# Mutating an antibody Fv against OsmE

The target is osmotically-inducible lipoprotein OsmE from *Stutzerimonas nitrititolerans*.

Target sequence: MLKHAFIAIGLVTAVSGCASNSQNPLDRVTYRGEPLVKDVKHGMSQERVLALGGEPSSVTPRTARPGLCQEYVLYHDGHETPYYVTFDSSGHVDGKGFLTCAQMEENQR

Starting Fv, numbered sequentially along each chain: VH: QVQLVESGGGLVQPGRSLRLSCAASGFTFRHINMHWVRQVPGKGLEWVSGINNRGDTTVYADFVKGRFTIARDNAKNSLFLQMNSLRAEDTALYYCAKVLPWSPDLFDGMDVWGQGTTVTVSS VL: AIQMTQSPSSLSASVGDRVTITCRTSQTSLGIFNWYQQKPGKAPKLLIYDDDSLESGVPSRFSGSGYGTDFTLTISSLQPEDFATYFCQQIYGYSMAFGQGTKVEIK

Computed backbone of the complex, before any changes:
Amino acid sequence: MLKHAFIAIGLVTAVSGCASNSQNPLDRVTYRGEPLVKDVKHGMSQERVLALGGEPSSVTPRTARPGLCQEYVLYHDGHETPYYVTFDSSGHVDGKGFLTCAQMEENQR
Amino acid sequence: QVQLVESGGGLVQPGRSLRLSCAASGFTFRHINMHWVRQVPGKGLEWVSGINNRGDTTVYADFVKGRFTIARDNAKNSLFLQMNSLRAEDTALYYCAKVLPWSPDLFDGMDVWGQGTTVTVSS
Amino acid sequence: AIQMTQSPSSLSASVGDRVTITCRTSQTSLGIFNWYQQKPGKAPKLLIYDDDSLESGVPSRFSGSGYGTDFTLTISSLQPEDFATYFCQQIYGYSMAFGQGTKVEIK
């Protein structure tokens, strides 16, 4: 009389959603001399940021909270790196970093 | 007002477990990176673990070596530290701390700290 | 791993004195420095972030400076409420360390 043996089923767990966007931590070093990086401070006016960095590559409304996101492209040694500056509803800086505005917005959802 | 309140500390025997909690209020918790830092009274500060705002990146100090797990529940504005296989050297005051709100970096200045919760690991 | 040497480990000074606390790091000069104040029985308080930026509500007598591997916290005119322990912190990528602290005592 033969008994049949069963079954090792590997359990495949569901993959969670997209990982958060991360900036390269060395970009803060590479671009330390850039006015937008070294001189833009929390609470700074949009007019002052324009004076420091000139025209952004794009300006988009924020979606995770009220305000605007200005996106720049920083250049070093053949590489282009995105850099954002965000403003609150009063037009004062409340964020900056080495991501696109879209990547920053995705992280804040 | 921004506030962080730790709880879950206590006296435990070596090899046992504790779970620390940190209740956050006064800011948008899901936007903010968080850390646990510990201190032996009268001594220096020692970073333990960090977690990004969405909870999908966790980092740990080498001395915890897979014994501790950081987690967050953004719907409940809560940060957690599961501490397993506790040792006498884990005895400390444990703080939760939030990162500056304008920083995209997991590691940056920590502008608000809780009052701490004491963990004592002793036979 | 980052090695931080904070000096002095303690000091005594009079109200009105200029106080200087120095951190030296084994990591190359490319990190970010922060400074914290801790009073007995209290949590650390952020004073200076991003090398030289003053946190909101911190008196202007506090300043941060430095270059390379040496970073300095200065209190231009010590006040009685400045009696505390001061910690530096360096951040470099996914690595962080605190200095061992400097206890400032008022004469």
């Amino acid at each position: 009389m033969l008994k049949h043996a069963f079954i090792a089923i590997g359990l495949v767990t569901a993959v969670s959603g997209c990982a958060s966007n991360s900036q390269n931590p060395l970009d803060r070093v590479t671009y330390r001399g850039e006015p937008l990086v070294k001189d833009v401070k929390h609470g700074m006016s949009q007019e002052r940021v324009l004076a420091l960095g000139g025209e952004p590559s794009s300006v988009t409304p924020r979606t995770a909270r009220p305000g605007l996101c200005q996106e720049y492209v920083l250049y070093h040694d053949g590489h282009e790196t995105p850099y954002y500056v965000t403003f609150d509803s009063s037009g004062h800086v409340d964020g900056k970093g080495f991501l696109t505005c879209a990547q920053m917005e995705e992280n804040q959802r | 007002q921004v506030q962080l309140v730790e709880s879950g500390g206590g006296l435990v025997q070596p090899g046992r477990s504790l779970r620390l909690s940190c209740a956050a209020s006064g800011f948008t918790f899901r936007h903010i990176n968080m850390h646990w830092v510990r201190q032996v009274p009268g001594k220096g500060l020692e970073w333990v673990s960090g977690i990004n705002n969405r909870g999908d990146t966790t980092v740990y100090a080498d001395f915890v070596k897979g014994r501790f797990t950081i987690a967050r529940d953004n719907a409940k504005n809560s940060l957690f530290l599961q501490m397993n296989s506790l040792r006498a050297e884990d005895t400390a005051l444990y703080y939760c701390a939030k990162v500056l709100p304008w920083s995209p970096d997991l590691f940056d200045g920590m502008d608000v700290w809780g009052q701490g919760t004491t963990v004592t690991v002793s036979s | 791993a980052i090695q931080m040497t904070q000096s002095p480990s303690s000091l005594s000074a009079s109200v009105g004195d200029r106080v200087t606390i120095t951190c030296r790091t084994s990591q190359t000069s490319l990190g970010i420095f922060n400074w914290y104040q801790q009073k007995p029985g209290k949590a650390p308080k952020l004073l200076i972030y991003d090398d030289d930026s003053l946190e909101s509500g911190v008196p202007s007598r506090f300043s941060g400076s430095g270059y390379g591997t040496d970073f300095t916290l200065t209190i231009s005119s010590l006040q009685p409420e400045d009696f505390a322990t001061y910690f530096c912190q360096q951040i470099y990528g996914y690595s962080m360390a605190f200095g061992q602290g400097t206890k400032v005592e008022i004469k």

Every structure and binding effect described here is computed, not measured.

## Step 1

Heavy-chain W102->H replaces a tryptophan resting against target H42. The mutation is expected to weaken binding and is dropped. The histidine makes a backbone hydrogen bond with target K96 but loses the packing, perhaps because its ring is smaller and more polar.

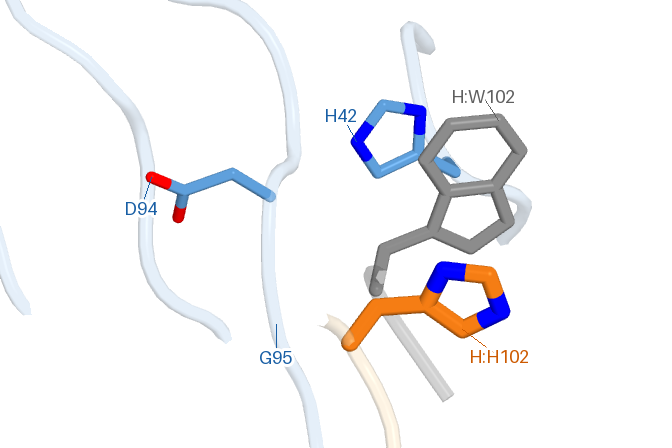
Heavy-chain W102->H near target H42, D94 and G95, with the old side chain gray, the new orange and the target blue. These views use one predicted model apiece and draw its polar contacts as dashes; the description keeps to bonds found in a majority of the models.

## Step 2

Heavy-chain S103->F/light-chain D52->Y changes a serine without steady contacts and an aspartate salt-bridged to target K41. Afterward, the binder is predicted to bind tighter, making this the best design so far. F103 packs against target R28, K96, G97 and F98, while light-chain Y52 and S53 lose hold of K41. The added packing probably outweighs those polar losses.

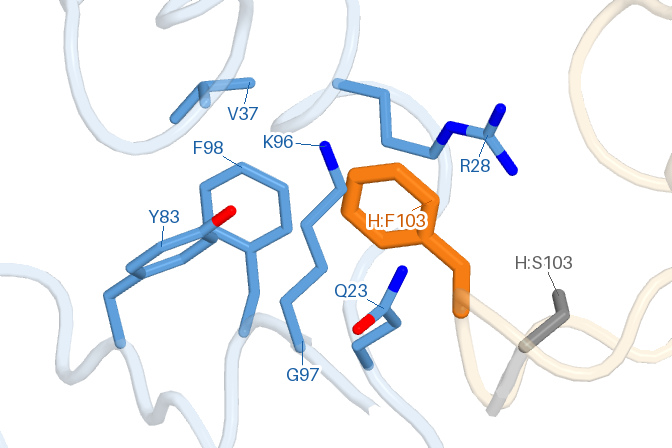
Heavy-chain S103->F among target R28, K96, G97 and F98.

## Step 3

Heavy-chain P104->K removes a proline lying against target Q23 and G97. In predicted binding, this falls far behind the best design so far. The lysine only grazes the target and the pose shifts, suggesting that proline's compact, rigid ring helps seat the loop.

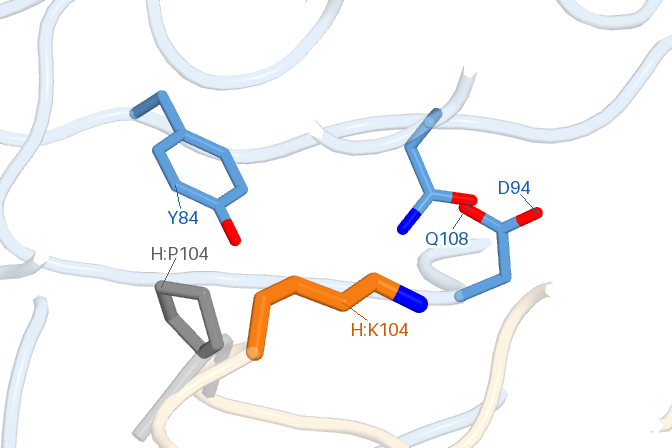
Heavy-chain P104->K near target Y84, D94 and Q108, with the old binder overlaid on the new pose.

## Step 4

In heavy-chain F107->N/D108->N/light-chain G93->K, the aspartate forms a salt bridge with target R28, the phenylalanine brushes R28, and the glycine brushes target P25. The combination is expected to weaken binding greatly. None of the replacements holds a contact. Neutralizing the aspartate is a plausible cause, though not isolated.

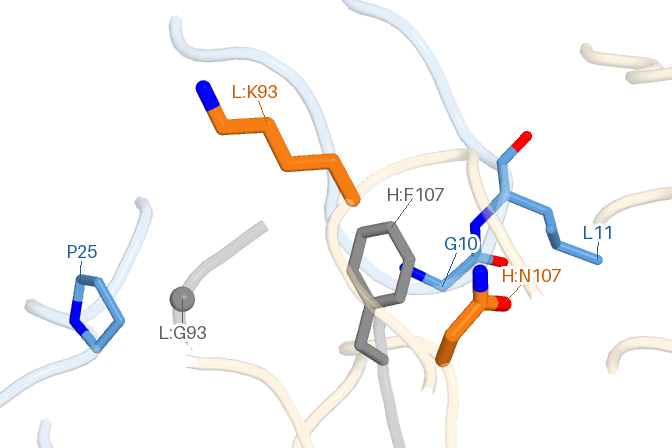
Heavy-chain F107->N/light-chain G93->K with target G10, L11 and P25.

## Step 5

Light-chain L30->V shortens a side chain packed against target V29. The binder is predicted to bind about as before, so leucine stays. Valine only skims target V29 and R32, suggesting that this packing contributes little.

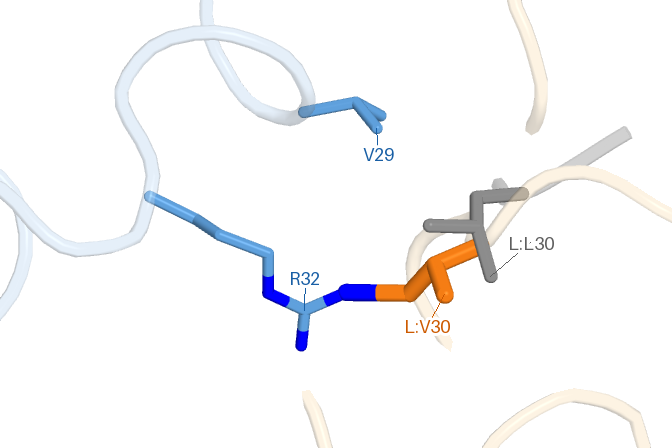
Light-chain L30->V beside target V29 and R32.

## Step 6

Heavy-chain R54->G/light-chain D51->G removes an arginine touching target E106 and N107 and an aspartate paired with target R32. For predicted binding, this is a large setback. Those contacts disappear and the pose shifts. Either missing side chain, or glycine's flexibility, could be responsible.

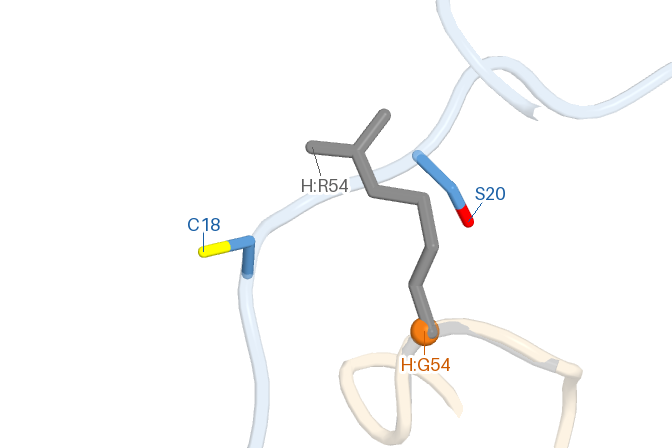
Heavy-chain R54->G near target C18 and S20, with the old binder overlaid on the new pose.

## Step 7

Light-chain G31->T/Y92->N/G93->I alters a backbone hydrogen-bond partner of target R32, a ring against target L26, and a glycine near target P25. The set is expected to weaken binding. Isoleucine packs against target L11 and P25, apparently too little to offset losing the R32 and L26 contacts.

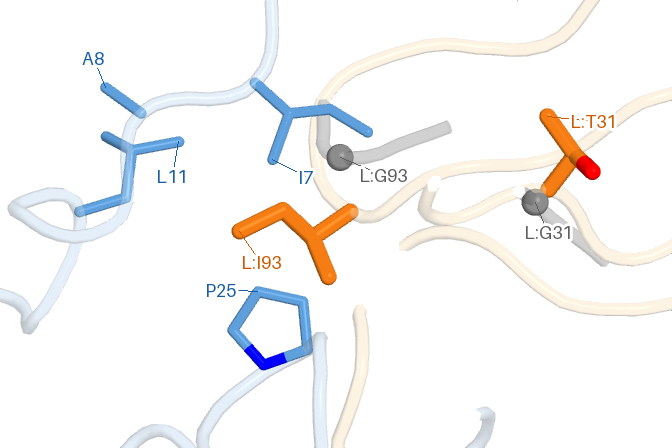
Light-chain G31->T/G93->I with target L11 and P25, the old binder overlaid on the new pose.

## Step 8

Heavy-chain D56->L/light-chain L30->I replaces an aspartate hydrogen-bonded to target S20 and the leucine on target V29. Afterward, the binder is predicted to bind more loosely. Isoleucine keeps the V29 contact, so the likelier cause is L56, whose side chain cannot form hydrogen bonds.

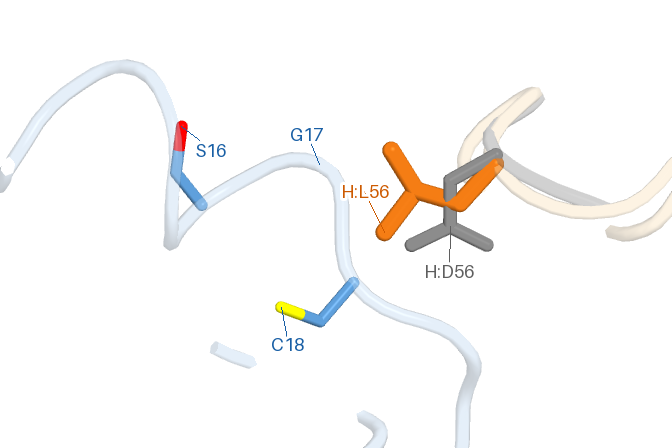
Heavy-chain D56->L near target S16, G17 and C18, with the old binder overlaid on the new pose.

## Step 9

Heavy-chain D105->G/light-chain G31->D/D51->Y changes an aspartate bonded to target Q23 and R28, plus two partners of target R32. In predicted binding, this is far worse than the best design so far. No reliable pose emerges, so contacts cannot explain it, though removing several polar anchors may be too disruptive.

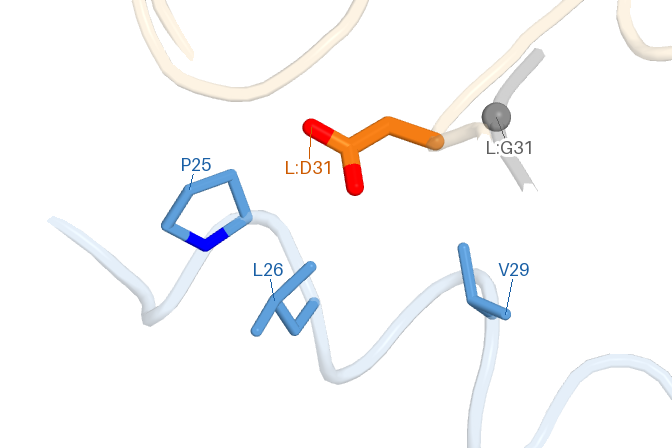
Light-chain G31->D overlaid on the earlier pose, near target P25, L26 and V29.

## Step 10

Heavy-chain D105->S/light-chain E55->Q changes that same partner of target Q23 and R28, and a glutamate with no stable contact. The pair is expected to weaken binding. Serine scarcely reaches either target residue, so the lost hydrogen bond and salt bridge probably account for the decline.

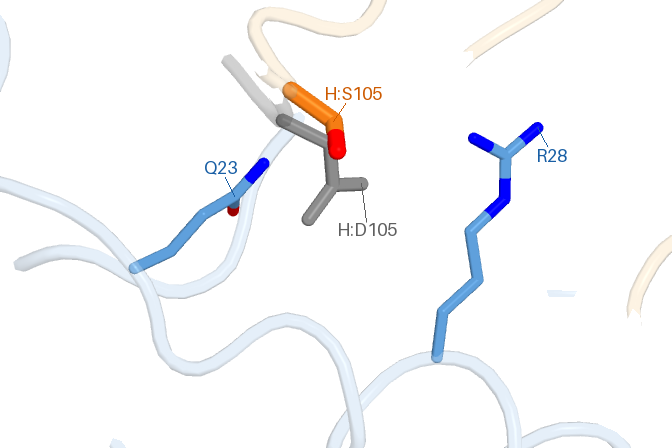
Heavy-chain D105->S near target Q23 and R28, with the old binder overlaid on the new pose.

## Step 11

Heavy-chain F103->D replaces the ring lying against target R28, K96, G97 and F98. After this mutation, the binder is predicted to bind far more loosely, and its pose cannot be modelled reliably. Despite the nearby positive charges, this site seems to want a broad nonpolar surface.

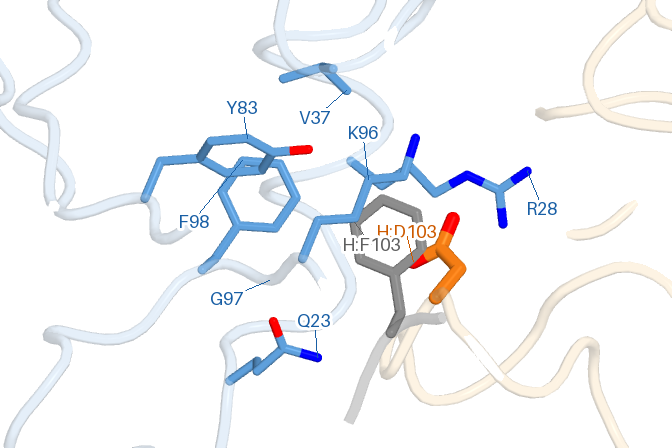
Heavy-chain F103->D with target R28, K96, G97 and F98.

## Step 12

Heavy-chain W102->F/D105->S changes the tryptophan touching target H42 and K96 and the aspartate holding target Q23 and R28. In predicted binding, this is neither a clear gain nor a loss, and it is not kept. F102 retains tryptophan's contacts and adds packing on target K41 and V93 through K96, while S105 only grazes Q23. Comparison with step 10 suggests that phenylalanine offsets the serine's cost.

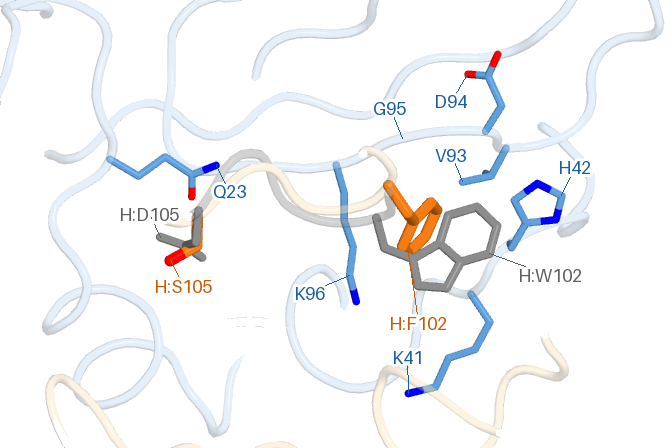
Heavy-chain W102->F/D105->S with target Q23, K41, H42 and V93 through K96.

## Step 13

Heavy-chain F103->S/D105->E/light-chain Y52->D changes the ring and the aspartate that both meet target R28, plus a tyrosine without steady contacts. The set is expected to weaken binding. Glutamate preserves the bonds to target Q23 and R28, and D52 regains target K41, but S103 holds nothing. Losing the ring is the likeliest cause.

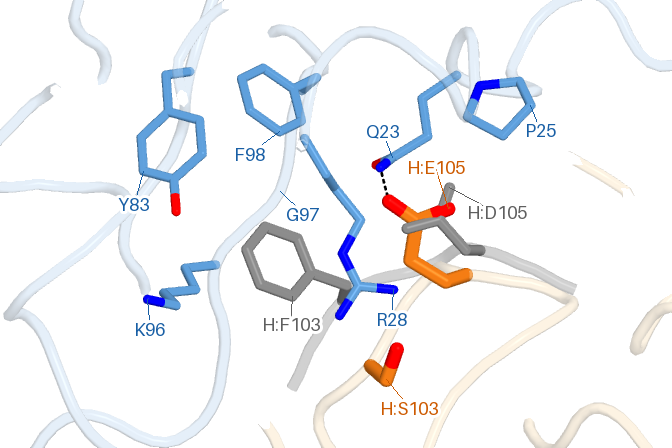
Heavy-chain F103->S/D105->E with target Q23, R28, K96 and F98.

## Step 14

Heavy-chain W102->F/F107->L/light-chain L30->R changes residues that respectively touch target H42 and K96, brush R28, and lie against V29. Afterward, the binder is predicted to bind tighter, and all three mutations are carried forward. F102 again spreads over target K41, H42 and V93 through K96. L107 has no steady contact, and light-chain R30 packs against target R32 despite their like charges. The fit of F102 is a plausible reason, but the mutations are not separated.

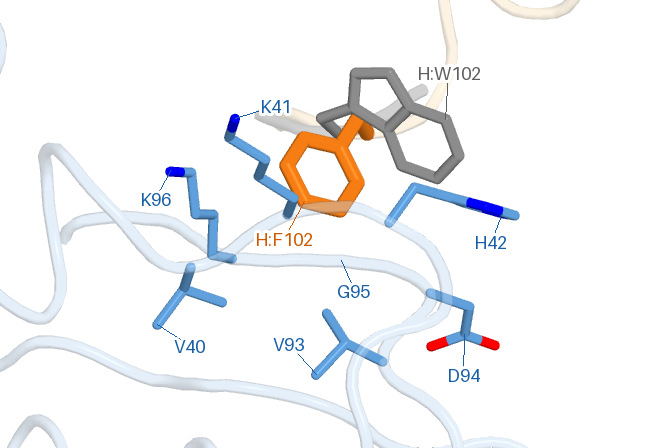
Heavy-chain W102->F among target K41, H42 and V93 through K96.

## Step 15

Heavy-chain R30->E/light-chain R30->Y replaces one arginine grazing target Q108 and R109 and another against target R32. Predicted binding falls far below the best design so far. Tyrosine packs against target V29 and R32, but glutamate holds nothing. Heavy-chain H31 loses target Q108, and heavy-chain F102 loses target V93 and D94, so the damage may be partly indirect.

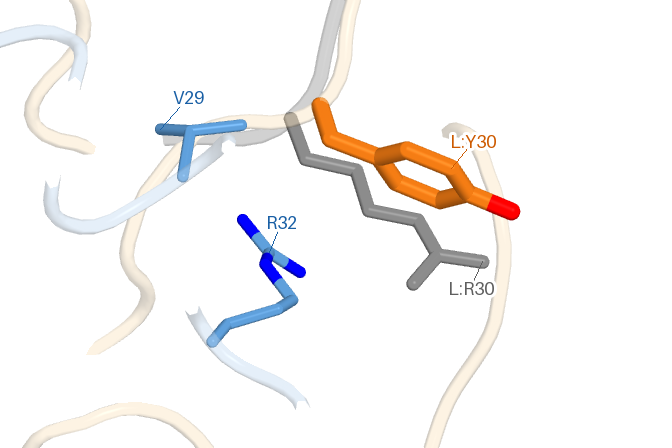
Light-chain R30->Y beside target V29 and R32.

## Step 16

Heavy-chain D108->Y/light-chain Y92->L replaces a salt-bridge partner of target R28 and the ring on target L26. The pair is expected to weaken binding. Both contacts vanish, and light-chain D50 also loses its bridge to R28. As in step 4, that arginine appears to need its acidic partners.

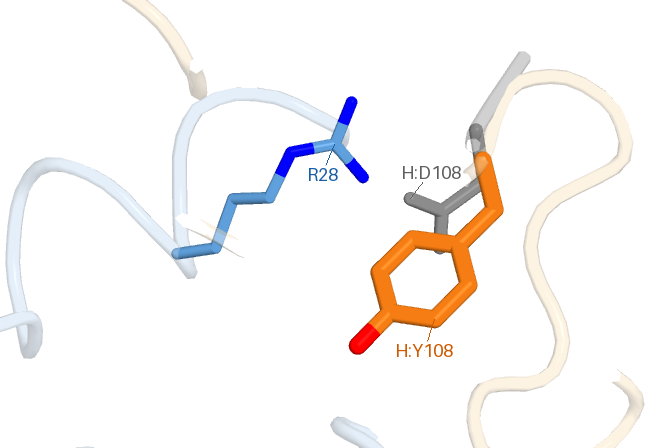
Heavy-chain D108->Y beside target R28.

## Step 17

Light-chain Y52->D replaces a tyrosine that now hydrogen-bonds to the backbone of target K38. After this reversion, the binder is predicted to bind tighter, and the mutation is kept. Aspartate restores the salt bridge with target K41, suggesting that step 2 gains in spite of its tyrosine.

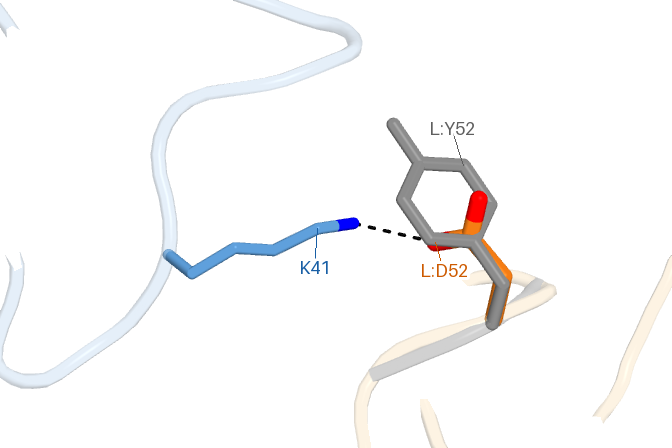
Light-chain Y52->D near target K41, with the old binder overlaid on the new pose.

## What this target wants

The best design overall comes from step 17 and is predicted to bind far better than the start. It carries heavy-chain W102->F/S103->F/F107->L and light-chain L30->R.

Final sequence: VH: QVQLVESGGGLVQPGRSLRLSCAASGFTFRHINMHWVRQVPGKGLEWVSGINNRGDTTVYADFVKGRFTIARDNAKNSLFLQMNSLRAEDTALYYCAKVLPFFPDLLDGMDVWGQGTTVTVSS VL: AIQMTQSPSSLSASVGDRVTITCRTSQTSRGIFNWYQQKPGKAPKLLIYDDDSLESGVPSRFSGSGYGTDFTLTISSLQPEDFATYFCQQIYGYSMAFGQGTKVEIK

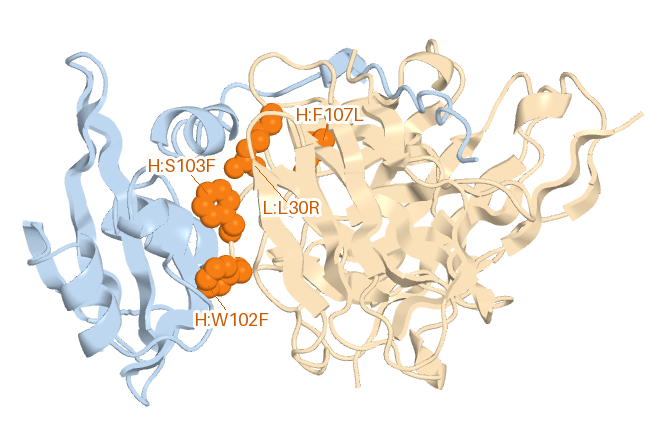
The final complex, with the target pale blue, the binder pale orange and side chains that differ from the start as orange spheres.

The predictions favor an interface centred on heavy-chain CDR3. Phenylalanines at 102 and 103 cover the target strand from V93 to G97 and its neighbours, with proline following at 104.

Around that core, they favor acids facing basic residues: heavy-chain D105 and D108 and light-chain D50 at target R28, and light-chain D52 at target K41. Combined mutations also suggest keeping light-chain G31 for its backbone bond to target R32 and light-chain Y92 for packing on target L26. Light-chain position 30 accepts leucine, valine or arginine in the settings tried.

The predictions disfavor histidine at heavy-chain 102, small polar or acidic residues at 103, lysine at 104, and removing the acids around target R28. Replacing heavy-chain R30, R54 or D56 also looks risky, although each is tested only alongside another mutation.